Side-chain substitutions in an antibody Fv against a bacterial response regulator

The target is a DNA-binding response regulator from Sphingobacteriales bacterium UPWRP_1: MTRDEITCFIADDHVLLCQSIGQVLEIKSNHLVRFTGYATTESDLIQYLKGNKPSVLLLDISIPGKTGLTLLTEIKAAYPNLKVIMLTMHNNQQYLNYCLSQGAKGYVLKNSGVETLIAAIKKVYYGETFIDPSLTQPKLTIAEQDKKDRLKNSYNLTSQEAEVLILIAQGKTNKEISRMLFRSEHTIKTHRRNLKAKLKVRSTADLVRLVVE

The starting Fv, with heavy (HC) and light (LC) chains each numbered sequentially: VH: DVQLQESGPSLVKPSQTLSLTCSVTGDSISSDSWSWIRKFPGNRLEYMGYVHYSGKTYYNPSLKSRISITRDTSKNQYYLDLNSVTTEDTATYYCANRLLDYWGQGTLVTVSA VL: DIVLTQSPATLSVTPGNSVSLSCRASQSLKGILHWYQQKSHESPRLLIKFVSLLMSGIPSRFSGSGSGTDFTLSINSVETEDFGMYFCQQSKNYPYTFGGGTKLEIK

Here is the predicted structure of the unmutated complex.
Amino acid sequence: MTRDEITCFIADDHVLLCQSIGQVLEIKSNHLVRFTGYATTESDLIQYLKGNKPSVLLLDISIPGKTGLTLLTEIKAAYPNLKVIMLTMHNNQQYLNYCLSQGAKGYVLKNSGVETLIAAIKKVYYGETFIDPSLTQPKLTIAEQDKKDRLKNSYNLTSQEAEVLILIAQGKTNKEISRMLFRSEHTIKTHRRNLKAKLKVRSTADLVRLVVE
Amino acid sequence: DVQLQESGPSLVKPSQTLSLTCSVTGDSISSDSWSWIRKFPGNRLEYMGYVHYSGKTYYNPSLKSRISITRDTSKNQYYLDLNSVTTEDTATYYCANRLLDYWGQGTLVTVSA
Amino acid sequence: DIVLTQSPATLSVTPGNSVSLSCRASQSLKGILHWYQQKSHESPRLLIKFVSLLMSGIPSRFSGSGSGTDFTLSINSVETEDFGMYFCQQSKNYPYTFGGGTKLEIK
Repeated sequence: MTRDEITCFIADDHVLLCQSIGQVLEIKSNHLVRFTGYATTESDLIQYLKGNKPSVLLLDISIPGKTGLTLLTEIKAAYPNLKVIMLTMHNNQQYLNYCLSQGAKGYVLKNSGVETLIAAIKKVYYGETFIDPSLTQPKLTIAEQDKKDRLKNSYNLTSQEAEVLILIAQGKTNKEISRMLFRSEHTIKTHRRNLKAKLKVRSTADLVRLVVE
Repeated sequence: DVQLQESGPSLVKPSQTLSLTCSVTGDSISSDSWSWIRKFPGNRLEYMGYVHYSGKTYYNPSLKSRISITRDTSKNQYYLDLNSVTTEDTATYYCANRLLDYWGQGTLVTVSA
Repeated sequence: DIVLTQSPATLSVTPGNSVSLSCRASQSLKGILHWYQQKSHESPRLLIKFVSLLMSGIPSRFSGSGSGTDFTLSINSVETEDFGMYFCQQSKNYPYTFGGGTKLEIK
């Protein structure tokens, strides 16, 4: 038994996908992630959860019957501490936003590769929310992207901090940035505070001045 | 950029089988589940059923054993067969994905002697 | 089956005025309720997914609200292009079902 072994269970009707993902997750994570099994029906999933508590549940929206959308709400009501990552082909903002609002901690596209999924499992296990990078980010112009990259490099910002800084400079409110980046307003307030600290400024007006030049 | 297009006869005689084709472009039909919906005269909409991406089918109980939904992944098409039609099956038929994000244009099918 | 009851059946409005369309479900939908517009001789057009999430390309005068069993589609300052049928639809439980529709027409 090693410290920080992460158990993972998959609920998806696609048997070969579940088996393949499970094997590759263990190998590519150097056995940090242990695949504990899969369920192809809602009844098998519910039965598993009565007797088992995986670190992370991977849940497909397209599972037959109630769908993963309905199952998510029921599972989070019955098991509020269970960390759920949606693993799905549904590539749009409305599904993402709904799942996050119902307590999902991750949203990963099935076609994003195993490395993305391992990153999601790790981040979610440690209490973060993970959104597949291939889902919509606010579209920046070429000039805005170049400025983001320069500011990121000059001040050693994370990619999210640099994005928040550019949106602040555009006059976006915390609520608007929260919606555009799919983060809570609390998270945006934290990024704003961290930006002031990293850039050694006292106010939002000072942040804006740095972006302008 | 998923597009769906229905095709098939516009007139079917009572007691015959209504057969429609949905052609899907812009995505593989293997990556989603696909449905048939119909709209009756009088604006009532009915979800008829879907074929799951695993190949399993799920039908509205109101249609019982009259309905069959099949697919051909090599042609990127899926199909509706509705057996033993009556004039009450006169409707506009739509193809769509399972959760109704994308719809075809619809095709009116009249069941008449 | 989950029954969706839309009211009113017909709503007459002068362009420029605001309206609200009601959809009531026979059981809680947990927010899995969607709104469609259908004009004559067209397929349904998805306006709002999951109660309140406006689809891309839909004018901001459309909004949705509600929870549990009671849902509302609102149109602020109706335009002539908005006249037609409006349907709510649930995908919480199979079989998925639609409301009976509300016809929005010029007064």

All structures and binding changes here are computational predictions, not experimental observations.

The modeled complex suggests that HC L99I greatly loosens binding relative to the starting design, which serves as the first baseline. HC Leu99, in CDR-H3, rests against target Tyr95, whereas the variant cannot be placed reliably. Isoleucine has the same volume but branches closer to the backbone, which may suit this loop poorly.

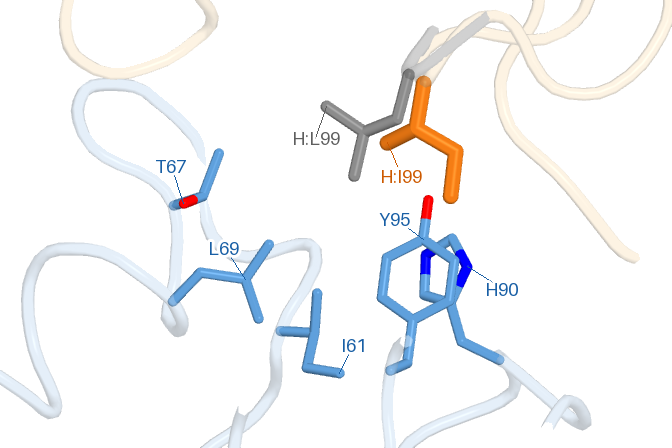
HC L99I laid onto the baseline pose near target Leu69, His90 and Tyr95, with the old side chain gray, the new one orange and target residues blue. Dashes in these pictures mark polar contacts in a single prediction; the text counts only contacts that most of the models share.

For LC K30F, predicted affinity is sharply diminished. LC Lys30, in CDR-L1, hydrogen-bonds through its backbone to target Tyr98. Phenylalanine could in principle do the same, yet no dependable pose emerges, so a hydrophobic ring may be unwelcome here.

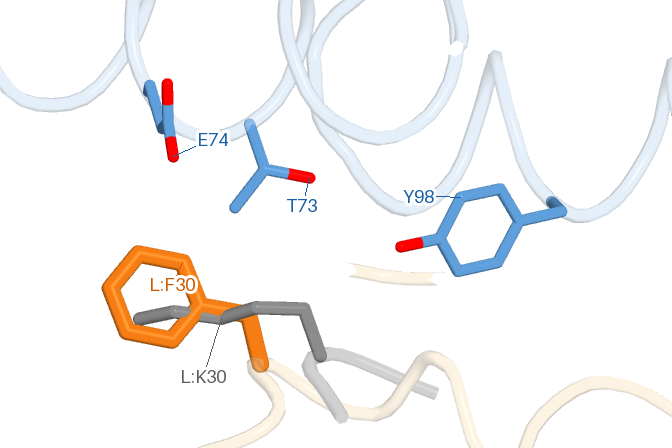
LC K30F with target Thr73, Glu74 and Tyr98.

LC F50Y is computed to weaken binding severely. LC Phe50, in CDR-L2, nestles among target Leu69, Gln94, Tyr95 and Tyr98. The variant's placement is uncertain, but such a snug, largely hydrophobic site plausibly offers an added hydroxyl neither room nor a partner.

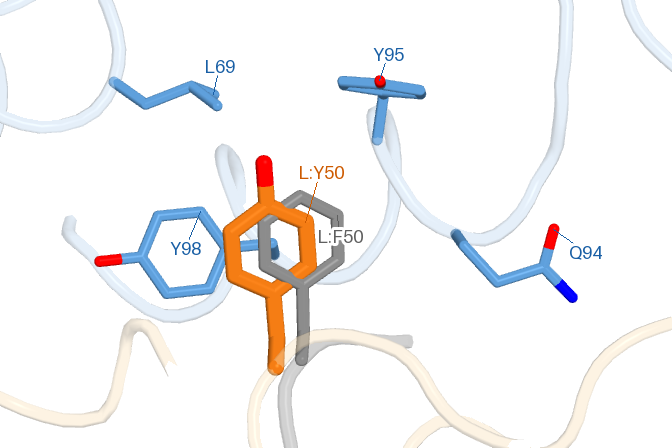
LC F50Y laid onto the baseline pose, with target Leu69, Gln94, Tyr95 and Tyr98.

Once HC D101Y is made, the Fv is expected to grip the target far more loosely. HC Asp101, in CDR-H3, both touches and hydrogen-bonds to target Tyr95. Tyrosine yields no trustworthy pose, perhaps because it replaces a compact charged acceptor with a bulky neutral ring.

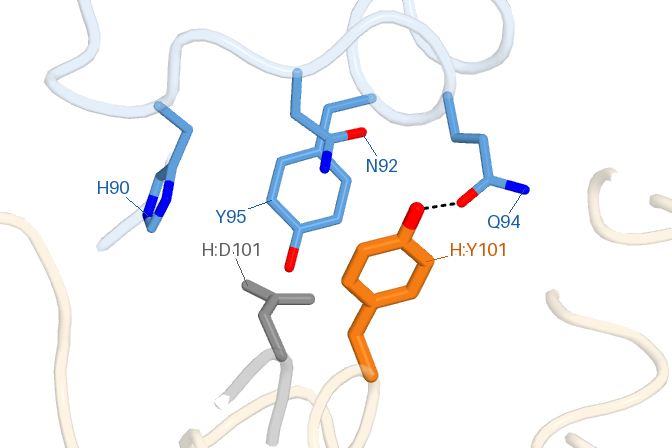
HC D101Y with target His90, Gln94 and Tyr95.

Modeling suggests that HC Y58W loosens binding substantially. HC Tyr58, in CDR-H2, lies against target Pro64, a common pairing of aromatic and proline rings. The larger indole may not fit, although the variant's structure is too uncertain to show this.

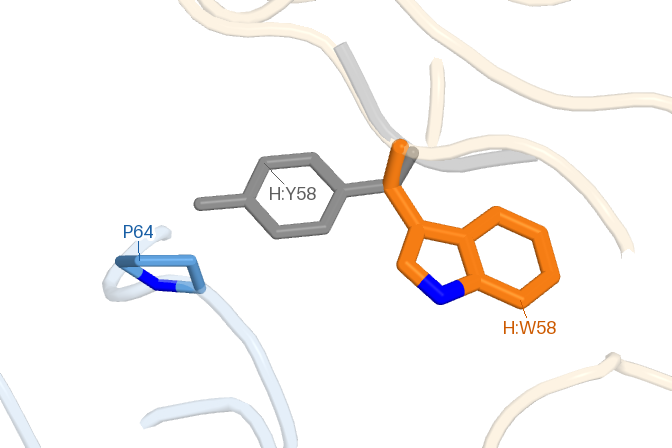
HC Y58W laid onto the baseline pose, with target Pro64.

With LC L53F, predicted affinity improves over the baseline. LC Leu53, in CDR-L2, meets only target Gln94, while phenylalanine also reaches Asn97 and Tyr98. The broad, flat ring probably covers helical surface that leucine leaves open. This variant becomes the baseline.

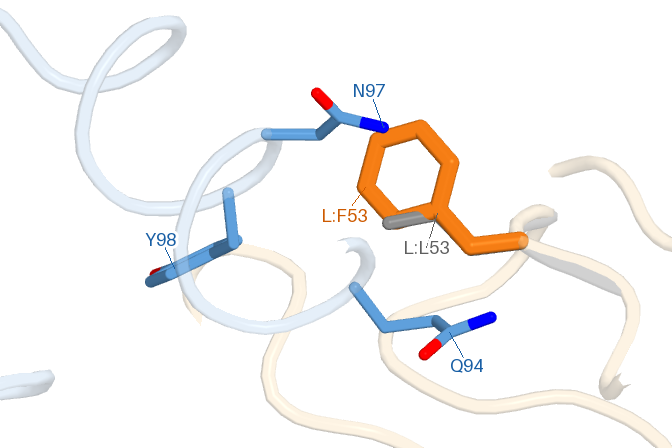
LC L53F with target Gln94, Asn97 and Tyr98, the old binder laid onto the new pose.

LC Y96F weakens computed binding by a wide margin. In the baseline, LC Tyr96 of CDR-L3 hydrogen-bonds to the backbone of target Gly65. Phenylalanine lacks the hydroxyl and instead leans on target Thr67, while HC Tyr58 loses touch with target Pro64. The hydroxyl seems to help seat this target loop.

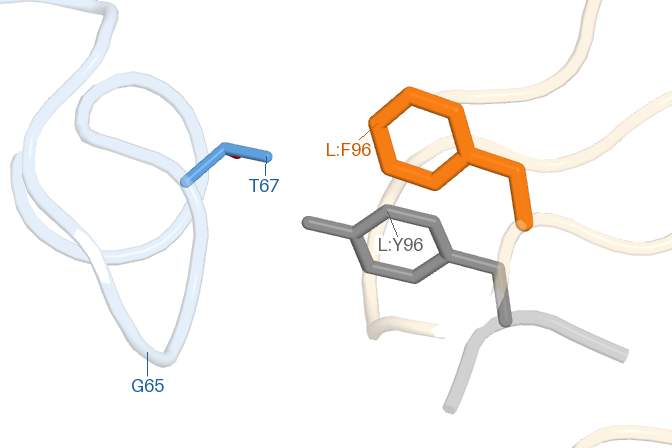
LC Y96F with target Gly65 and Thr67.

Given HC R98S, the Fv is predicted to hold the target much less tightly. HC Arg98, in CDR-H3, hydrogen-bonds to the backbone of target Ser62, Ile63 and Gly65, whereas serine makes no lasting contact. Some packing appears elsewhere, but the bond from HC His52 to target Asp13 disappears, as does packing between LC Lys92 and target Thr70. A long side chain with several donors appears well matched to the loop's carbonyls.

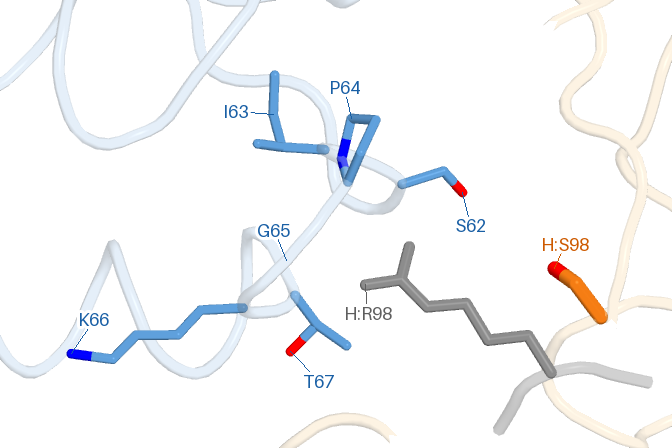
HC R98S with target residues Ser62 through Thr67.

The model indicates that LC G31R greatly loosens binding. LC Gly31, in CDR-L1, only grazes target Tyr98, and the arginine variant has no well-defined pose. The site may lack room for a side chain or need a backbone conformation that favors glycine.

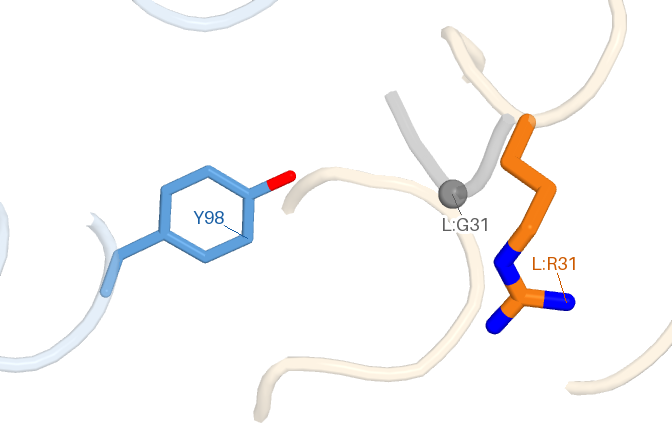
LC G31R with target Tyr98.

For HC L99M, predicted affinity is roughly retained. The pose shifts, and methionine contacts target Thr67 where leucine contacted Tyr95. HC Tyr53 loses its bond to target Lys110, and LC Lys92 its packing against target Thr70. Flexible and unbranched, methionine may adapt where isoleucine cannot, but the baseline keeps leucine.

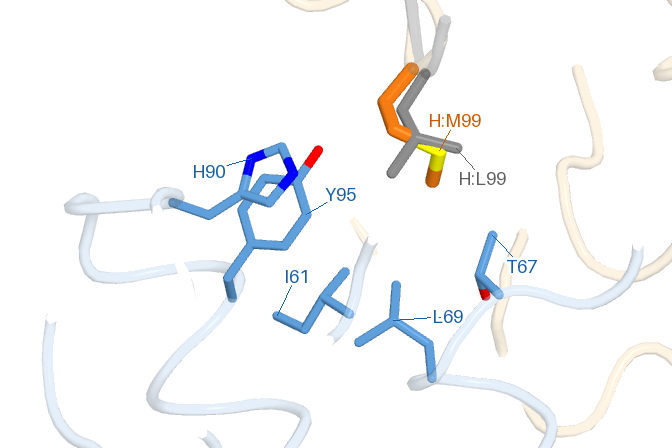
HC L99M with target Thr67, Leu69 and Tyr95.

LC K92Y is computed to strengthen binding. At this CDR-L3 position, both lysine and tyrosine touch target Thr70 and bond to it through their backbone. Elsewhere, HC His52 loses its bond to target Asp13 and HC Tyr53 its contact with target His14. These contacts do not explain the gain, though a rigid ring may cover the helix better. The substitution joins LC L53F in the baseline.

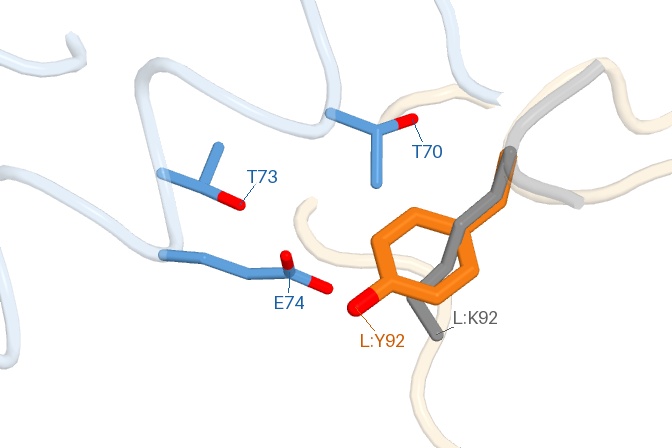
LC K92Y with target Thr70, Thr73 and Glu74.

Once LC K30L is introduced, the expected grip is far looser. Leucine keeps the backbone bond to target Tyr98 and the contact that lysine now makes with target Thr73. LC Tyr92 even gains a bond to target Glu74, and LC Asn93 meets target Lys66. The contacts leave the loss unexplained, but as with phenylalanine, a hydrophobic side chain may be poorly suited here.

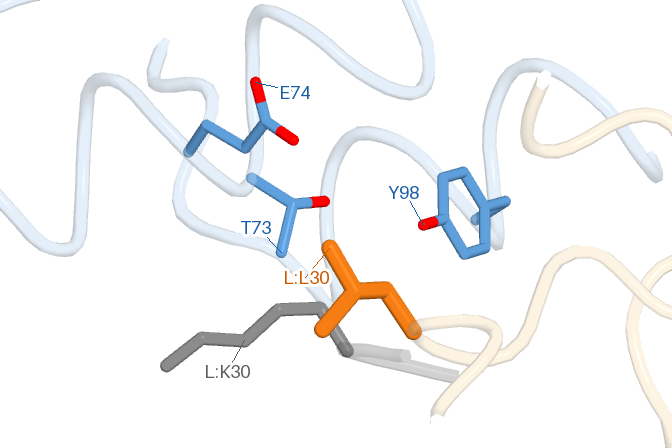
LC K30L with target Thr73, Glu74 and Tyr98.

The modeled complex suggests that LC K49W loosens binding considerably. LC Lys49, a framework residue, lies along target Gln94 and Tyr95, whereas tryptophan meets Leu69, Tyr95 and Tyr98. The pose shifts, LC Lys30 loses both its contacts, and LC Tyr96 takes over from HC Tyr50 in bonding to target Gly65. The indole probably crowds the site that LC Phe50 already occupies.

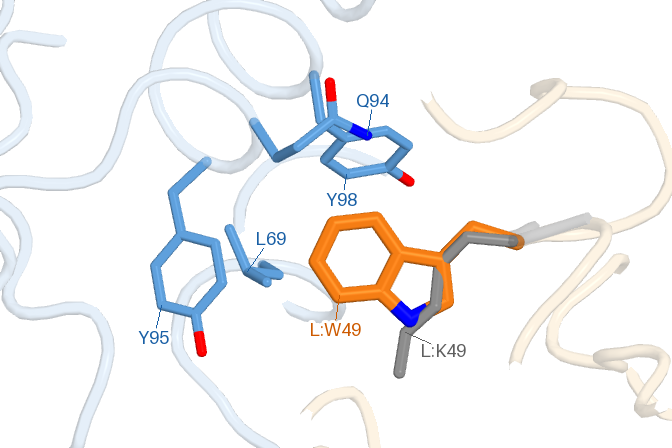
LC K49W with target Leu69, Gln94, Tyr95 and Tyr98, the old binder laid onto the new pose.

With LC K30S, predicted affinity stays near that of the baseline. Serine preserves the contacts with target Thr73 and Tyr98. The same additional contacts appear as with leucine, along with a bond from HC His52 to target Asp13. Taken together, the variants at this position suggest that polarity matters more than positive charge. Lysine is retained.

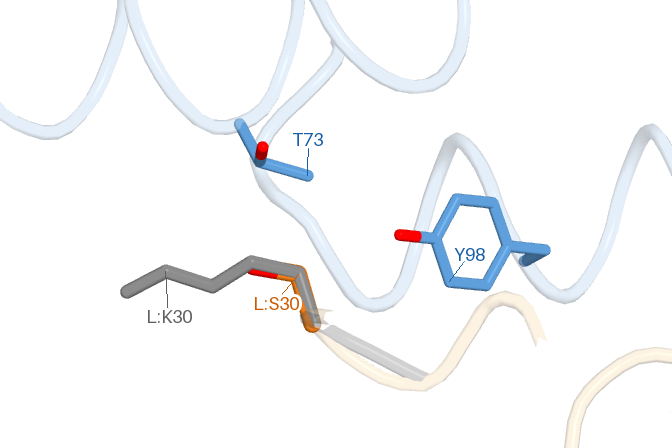
LC K30S with target Thr73 and Tyr98, the old binder laid onto the new pose.

LC G31P is predicted to weaken binding drastically. Proline presses on target Tyr98 more than glycine does, and LC Tyr96 gains a bond to target Gly65, but the neighboring LC Lys30 loses its backbone bond to Tyr98. Like the arginine result, this suggests that CDR-L1 needs glycine's small size or conformational freedom.

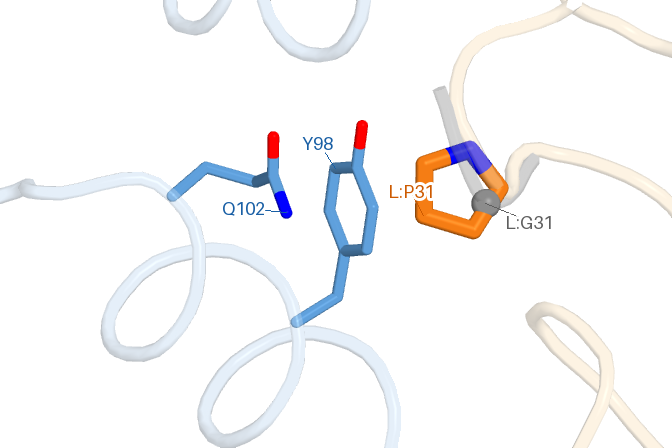
LC G31P with target Tyr98 and Gln102.

After HC D101N, the Fv is expected to grip much more weakly. Asparagine still hydrogen-bonds to target Tyr95 but no longer packs against it. HC His52 gains a bond to target Asp13, while HC Lys56 loses its salt bridge there and HC Tyr53 its bond to target Lys110. Since both neutral replacements fare badly, the carboxylate itself probably matters.

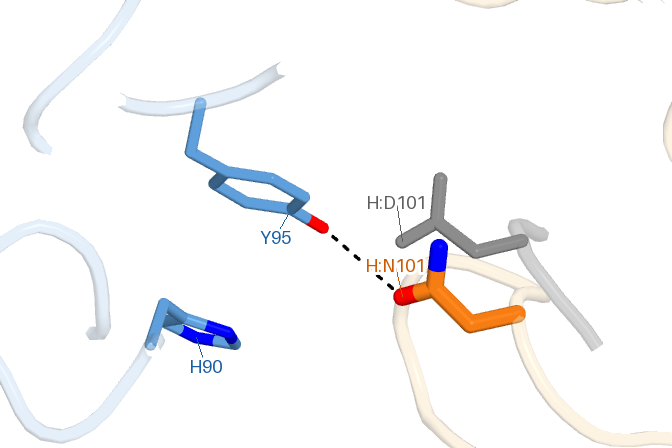
HC D101N with target His90 and Tyr95.

Modeling suggests that HC Y53R tightens binding. HC Tyr53, in CDR-H2, hydrogen-bonds to target Asp60 and Lys110 and touches Ser62. Arginine keeps the Ser62 contact and forms salt bridges with target Asp12, Asp13 and Asp60. Pairing with this acidic cluster apparently outweighs both the nearby like charge of target Lys110 and the loss of the salt bridge from HC Lys56 to Asp13. The substitution is kept.

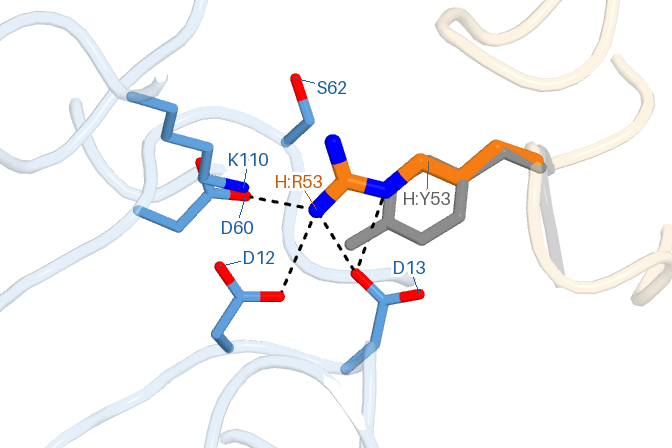
HC Y53R with target Asp12, Asp13, Asp60, Ser62 and Lys110, the old binder laid onto the new pose.

The best design is thus LC L53F + LC K92Y + HC Y53R, which has a confidently modeled interface and is predicted to bind far better than the starting Fv: VH: DVQLQESGPSLVKPSQTLSLTCSVTGDSISSDSWSWIRKFPGNRLEYMGYVHRSGKTYYNPSLKSRISITRDTSKNQYYLDLNSVTTEDTATYYCANRLLDYWGQGTLVTVSA VL: DIVLTQSPATLSVTPGNSVSLSCRASQSLKGILHWYQQKSHESPRLLIKFVSFLMSGIPSRFSGSGSGTDFTLSINSVETEDFGMYFCQQSYNYPYTFGGGTKLEIK

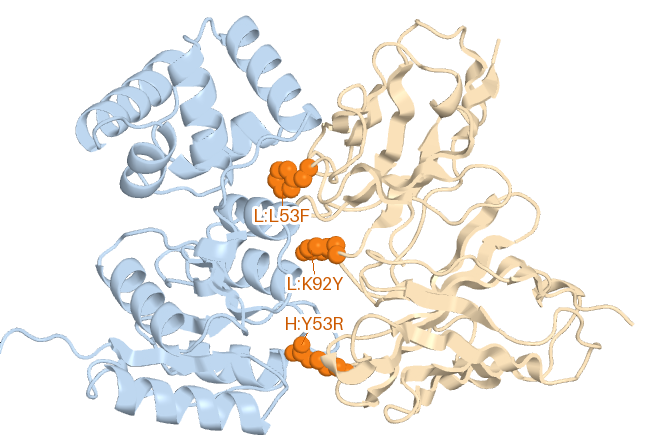
The final complex, with the target pale blue, the binder pale orange and the substituted side chains as orange spheres.

The predictions favor a binder that treats each region of this target differently. The acidic cluster of target Asp12, Asp13 and Asp60 suits arginine at HC 53. The target loop from Ser62 to Gly65 calls for hydrogen bonds to its backbone, notably from HC Arg98, with HC Tyr58 against Pro64. Tyrosine is also preferred to phenylalanine at LC 96, although HC Tyr50 supplies the tyrosine bond to Gly65 in the final model. The target's helical surface, from Leu69 and Thr70 to Gln94, Tyr95 and Tyr98, favors phenylalanine at LC 50 and LC 53 and tyrosine at LC 92, together with aspartate at HC 101 and leucine or methionine at HC 99.

The predictions disfavor extra bulk at LC 49, LC 50 and HC 58, hydrophobic residues in place of lysine or serine at LC 30, and replacement of LC Gly31. They also caution against seemingly conservative substitutions, since moving a branch, adding or removing a hydroxyl, and neutralizing a carboxylate each carry a large computed cost at this interface.